Student: The target is single-stranded DNA-binding protein from Lactobacillus iners, possibly just one domain of it: MSLADIVKKIENGEITQNNELPDGKYTTRLTAVAHNVPKGGNLDYLSFKFTVVDGEFKSRTIIMFPSLRETKKDGSPMSERFLANQIMMIKQIGEAVGLDVPNKCFLGDTESDNYHEIETTFNNPEYLGKLVSVKISTTPNKQHPENPWKNYEFEKVEEKADPFQETNNEIEVTEEDLPF

The starting design is a 93-residue minibinder: GEEEEEEDILSLAKILVDIVQDLLSVVQEAEDKNDKDVVEEKFDKYEKKYKDDEEISEVIQELKPLFNEGIDDLIDRMAEQMYDAEDTLAELE

The predicted pose of the binder on its target:
């Protein structure tokens, strides 16, 4: 591979120095919430996709995969603390888009029922496509310094009323702004 | 000691979760855009990054051939790897 080939790939976005987003706060939109059903029928999973809307990293995505699985592989109950953290993440994302996540999202008969209820609850133009401030921070990983611990926080974006945009522009999220 | 062993296990589980989640994201977008090269680049990146880590390399080597054999099988196996890593993380939290 020549240097010219490498430079071309960098210019086309095919090679980046680091594919991970650096620590910081990102203004994003919640662009997808999905109950994912693999065709092999093994394990359903839930995803929340955030798309960065401005700055150097515009169009980059952050995807979270909170798990509500109540039983470990060996049949024992999943850790209460682990599940509480997952539920709190989902509720924090909800709060960021103005949604008080109803308890029914967690009271289904199966893990898949819960994911479907969450998908349905968030898949509403009142919430989907709303701005979310996502903070990425890292802490040192003593055992693997090359892969620090990542932490994510989700907050509502404080938007100013903008009287100067009353002519031909509106500050709003529309369904056309949800490319999926 | 026991604390160091638990931190190493937690670190490996977290790394595996991060890798699998990133691959899932890329595979889903590649299906939408019909762009297999992006998936191959991600596998090559992780192969290089973790070449000296026997456990992580083993997972990558298990997953990579499945992309060419069947995308559905790859997705199923990645979901299983995420499941296993989550069990480990849950034990240490």

How does it sit on the target?

Tutor: It is a helical binder, and the prediction gives it no settled place to sit. All the structures and binding outcomes here are computed, not measured.

Student: Each variant is compared with the best design so far, the reference. Estimate whether D84E, in the binder's fourth helix, improves, impairs, or maintains binding.

Tutor: It likely maintains it. The side chain grows longer and keeps its negative charge, but the pose remains uncertain.

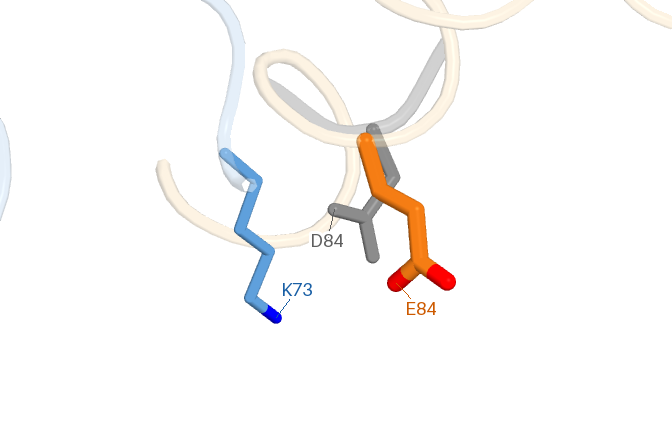
D84E near target K73, with the old side chain in gray, the new one in orange and target residues in blue. Throughout, dashed lines are the polar contacts of just the one model drawn; a bond that most other predictions lack is treated as absent in the text.

Student: What's the binding outcome of D84Q?

Tutor: A predicted reduction. Glutamine adds length and removes the charge, but neither design docks reliably, so contacts can't explain the drop.

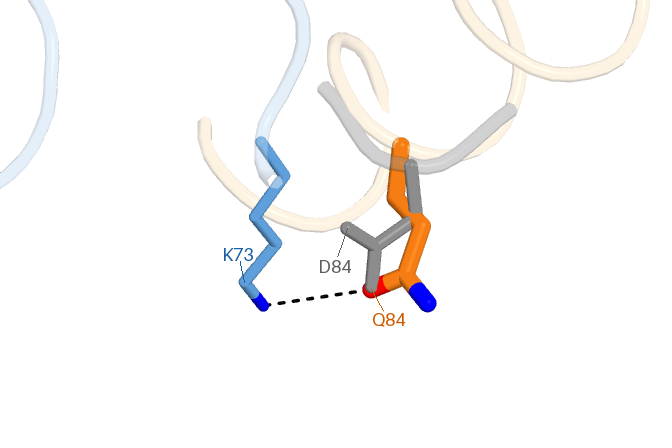
D84Q near target K73.

Student: Does D84N weaken binding?

Tutor: No, predicted binding looks unaffected, and the pose is still unresolved. Asparagine also removes the charge, so charge loss alone is unlikely to explain glutamine's result.

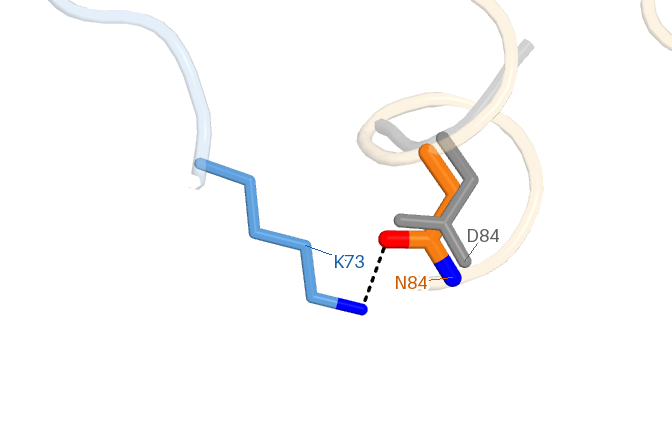
D84N near target K73.

Student: Estimate how A90V, further along that helix, affects binding.

Tutor: It likely maintains it. Valine offers more nonpolar surface than alanine, yet no clear docking emerges.

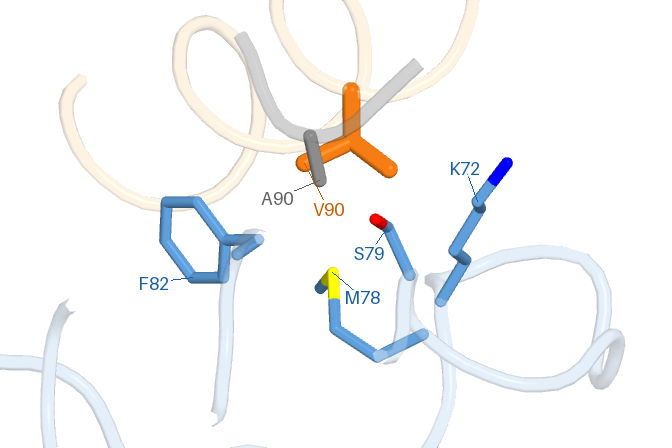
A90V with target K72, M78, S79 and F82.

Student: What's the outcome of D8M, in the first helix?

Tutor: No meaningful shift is predicted. Trading an acid for a flexible, hydrophobic side chain leaves the placement just as doubtful.

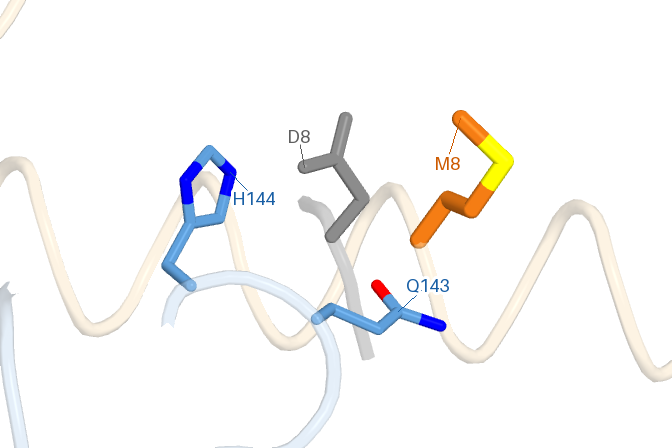
D8M with target Q143 and H144.

Student: Does S11K, also in the first helix, weaken binding?

Tutor: Yes, it is predicted to. A long, positive side chain may fit poorly where a small hydroxyl group was, but without a dependable pose that is a guess.

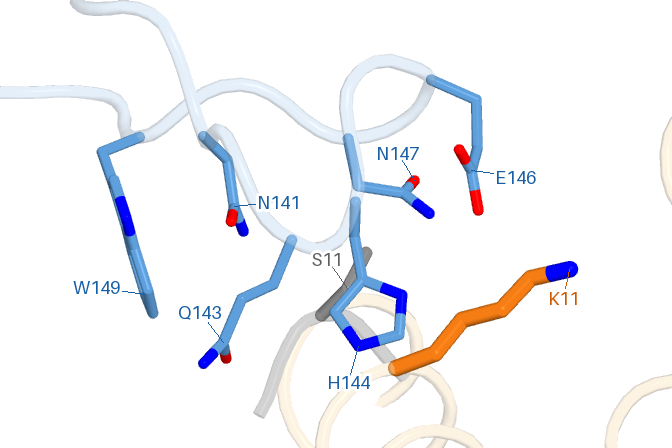
S11K with target N141, Q143, H144, N147 and W149.

Student: Estimate the effect of D84G on binding.

Tutor: It likely maintains it. Glycine removes the side chain, and the residue now just grazes target K73, with no evident benefit.

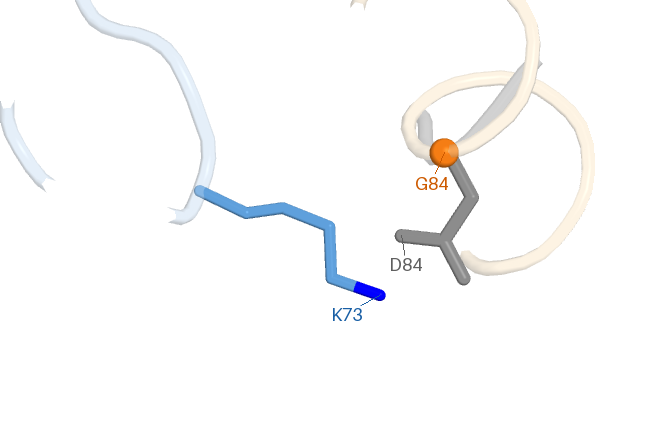
D84G near target K73.

Student: What's the binding outcome of A90W?

Tutor: A predicted reduction. Since valine is tolerated, tryptophan may simply be too bulky, though the pose is too uncertain to identify a clash.

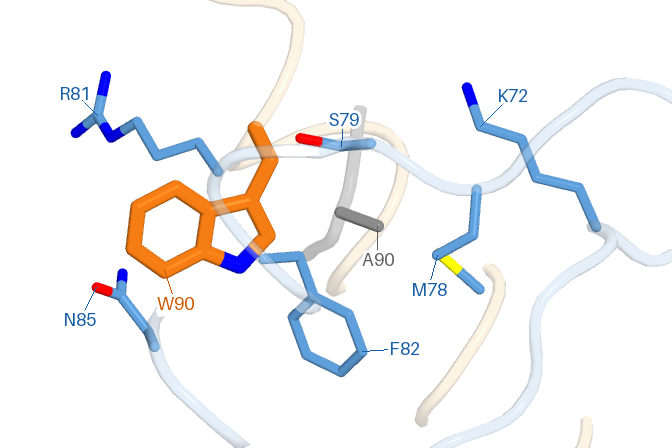
A90W with target K72, M78, S79, R81, F82 and N85.

Student: Does A79L, in the fourth helix, weaken binding?

Tutor: No, it greatly strengthens predicted binding. The alanine design has no clear pose, whereas leucine rests against target L43, in a loop, and Y45, on a strand. Its longer hydrophobic side chain probably reaches a nonpolar patch that alanine cannot, anchoring the helix. This variant becomes the reference.

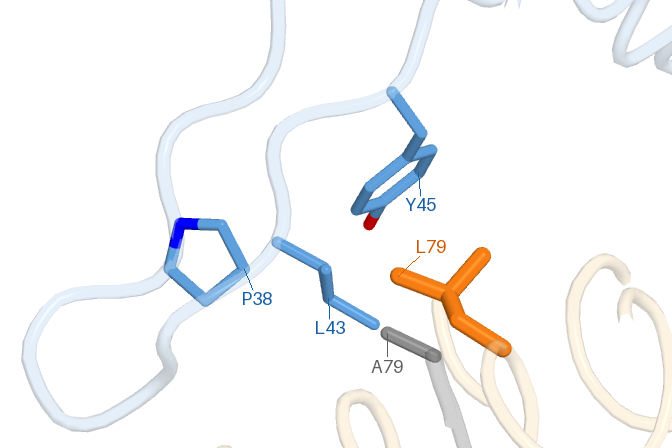
A79L with target P38, L43 and Y45.

Student: With L79 in place, estimate whether S25V, in the first helix, improves, impairs, or maintains binding.

Tutor: It likely impairs it. Serine lies against target I63, and valine reaches both I63 and F65. Binder I75 and A90 also pick up target P38 and F82, respectively. However, binder Q28 leaves target F65, binder E29 leaves target T61, and binder D32 loses its salt bridge to target K49. The branched valine may disturb how the helix lies, despite suiting its hydrophobic neighbors.

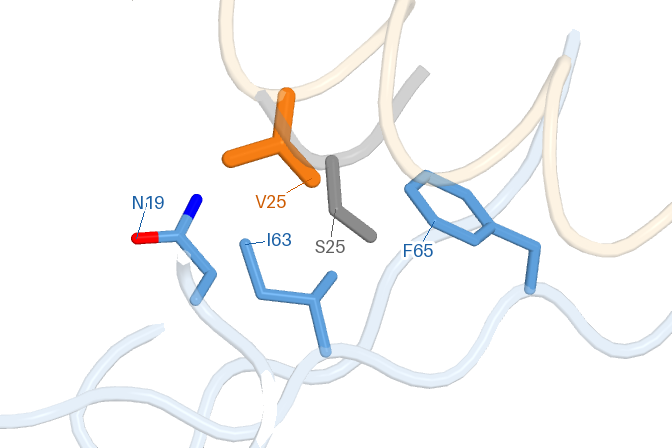
S25V with target N19, I63 and F65.

Student: What's the outcome of D32N, in the same helix?

Tutor: No meaningful shift is predicted. The salt bridge to target K49 fades to a faint contact, as expected for a neutral amide. The binder's own K49 loses a hydrogen bond to target N147, while binder A90 gains contact with target F82. The bridge appears dispensable.

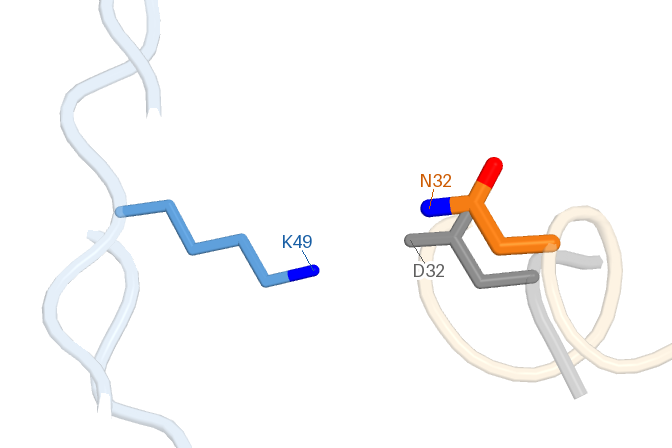
D32N near target K49.

Student: Does E91D, near the end of the fourth helix, weaken binding?

Tutor: No, it looks unaffected in the prediction. Glutamate sits near the like-charged target D74, while the shorter aspartate pairs with target K72. That sounds favorable but brings no clear gain, perhaps because exposed salt bridges compete with water. Binder E7 also loses contact with target Q143.

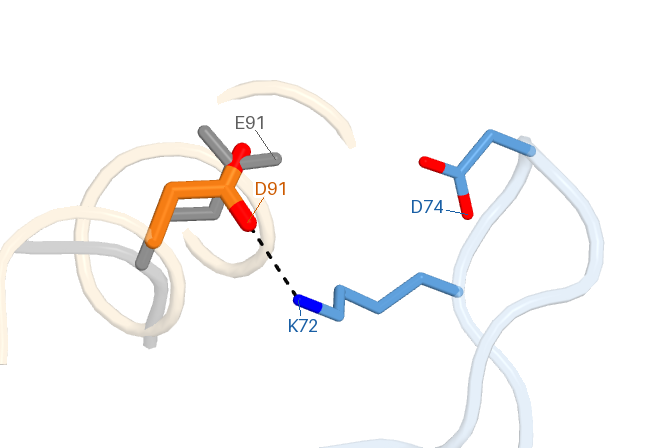
E91D with target K72 and D74.

Student: Estimate how E29Y, in the first helix, affects binding.

Tutor: It likely maintains it. Glutamate forms a salt bridge with target K49, hydrogen-bonds to T61 and lies against T61 and I63. Tyrosine instead meets L178 and P179 in the target's tail. Binder D8 and A90 gain contacts with target Q143 and F82, while binder Q28, D32 and K49 lose theirs with target F65, K49 and N147, respectively. Gains may offset losses. S25V shares some of those losses, so they alone probably don't explain its drop.

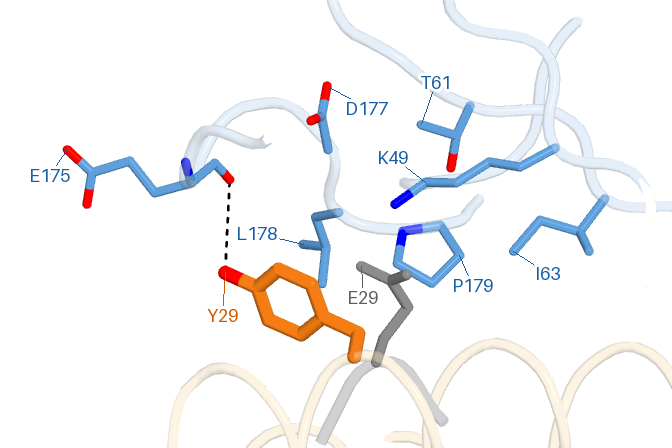
E29Y with target K49, T61, I63, L178 and P179.

Student: What's the outcome of D84E on the reference carrying L79?

Tutor: No meaningful shift is predicted. Aspartate both packs and forms a salt bridge with target K73. Glutamate keeps the bridge without the packing, so either acid seems to serve.

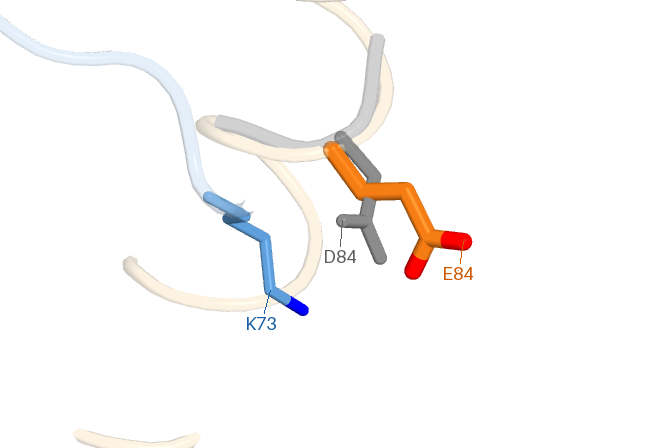
D84E near target K73.

Student: Does E86Q, in the fourth helix, weaken binding?

Tutor: No, predicted binding is about the same. The salt bridge to target R69 disappears, but the similarly shaped glutamine still leans on target F82. The charge seems to contribute little.

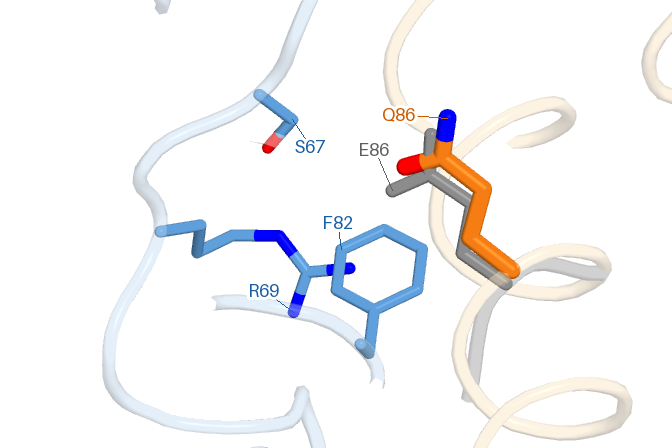
E86Q with target S67, R69 and F82.

Student: Estimate whether neighboring D87N improves, impairs, or maintains binding.

Tutor: It likely improves it, and the pose shifts. On the target, aspartate forms a salt bridge with R69, rests on K72 and hydrogen-bonds to the backbone of K73. Asparagine instead nestles against M78 and F82 and hydrogen-bonds to S79, including its backbone. A neutral amide can both donate and accept hydrogen bonds, and probably sits more comfortably than a charge beside those nonpolar groups.

Elsewhere, binder S11, Q21 and D73 gain hydrogen bonds with target N141, the I63 backbone and N42, respectively. Binder Q21, L24 and S25 lose their packing against target F65, Y45 and I63. The benefit may therefore come from the whole rearrangement. This variant is the new reference.

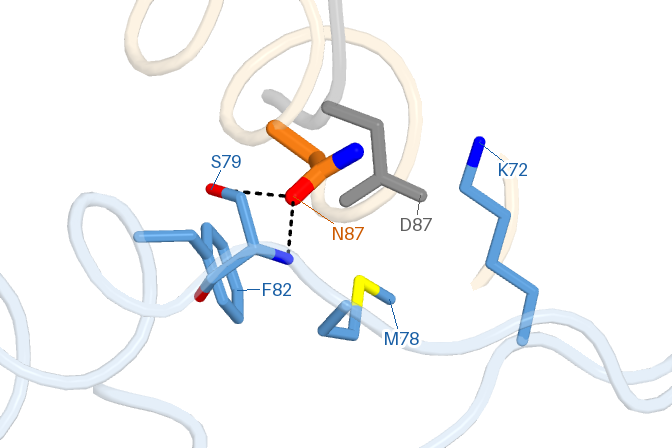
D87N, with the old binder laid onto the new pose, beside target K72, M78, S79 and F82.

Student: What's the binding outcome of K42R, in the second helix?

Tutor: A predicted improvement, so it is kept. Lysine and arginine are both positive, and both only brush target N19 and E20. The contacts don't account for the gain.

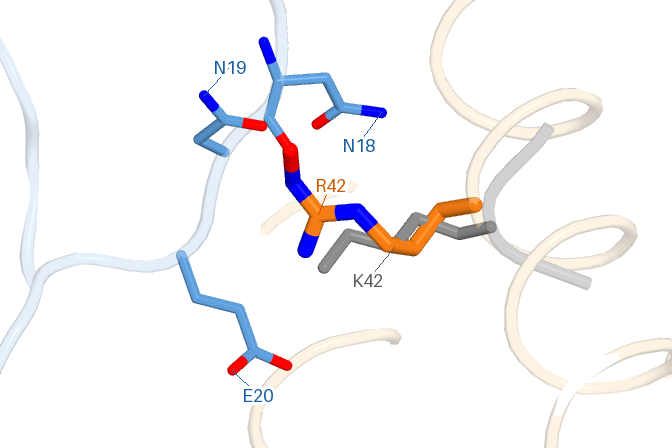
K42R with target N18, N19 and E20.

Student: Which design is best overall?

Tutor: The one carrying A79L, D87N and K42R. It has a confident modelled interface and is predicted to bind far better than the start: GEEEEEEDILSLAKILVDIVQDLLSVVQEAEDKNDKDVVEERFDKYEKKYKDDEEISEVIQELKPLFNEGIDDLIDRMLEQMYDAENTLAELE

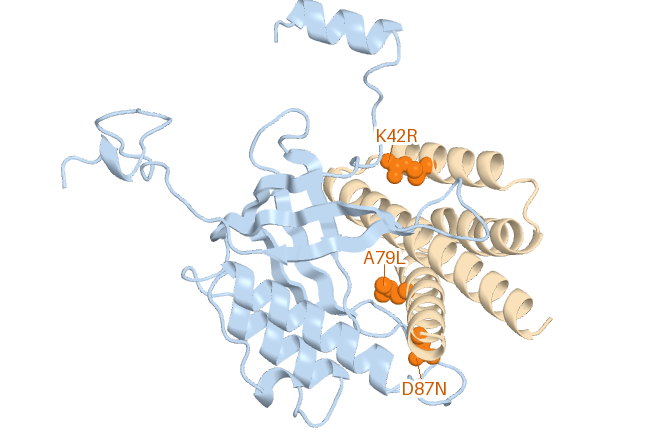
The final complex, with the target in pale blue, the binder in pale orange and side chains that differ from the start as orange spheres.

Student: What does this target want from a binder?

Tutor: The predictions favor a hydrophobic anchor on the fourth helix, with polar contacts around it. Leucine at binder position 79 brings the largest gain and finally lies against target Y45 and F65. Binder I75 shares Y45, and the aromatic Y83 reaches target F65 and F82. At binder position 87, a neutral amide is favored, meeting target M78, S79 and F82. Binder D76 and E80 supply acids for target K73, though those positions are untested.

The first helix carries the other side. Binder L24 and Q28 meet target F65, while S11, K14, I15 and D18 line the target's stretch from N141 to K150, including W149. Arginine is favored at binder position 42, for unclear reasons.

The predictions discourage valine at binder position 25 and, more tentatively because no pose supports them, lysine at 11, glutamine at 84 and tryptophan at 90. They also give little reason to chase individual salt bridges: removing one at position 32 or 86, or adding one at 91, leaves predicted binding about the same.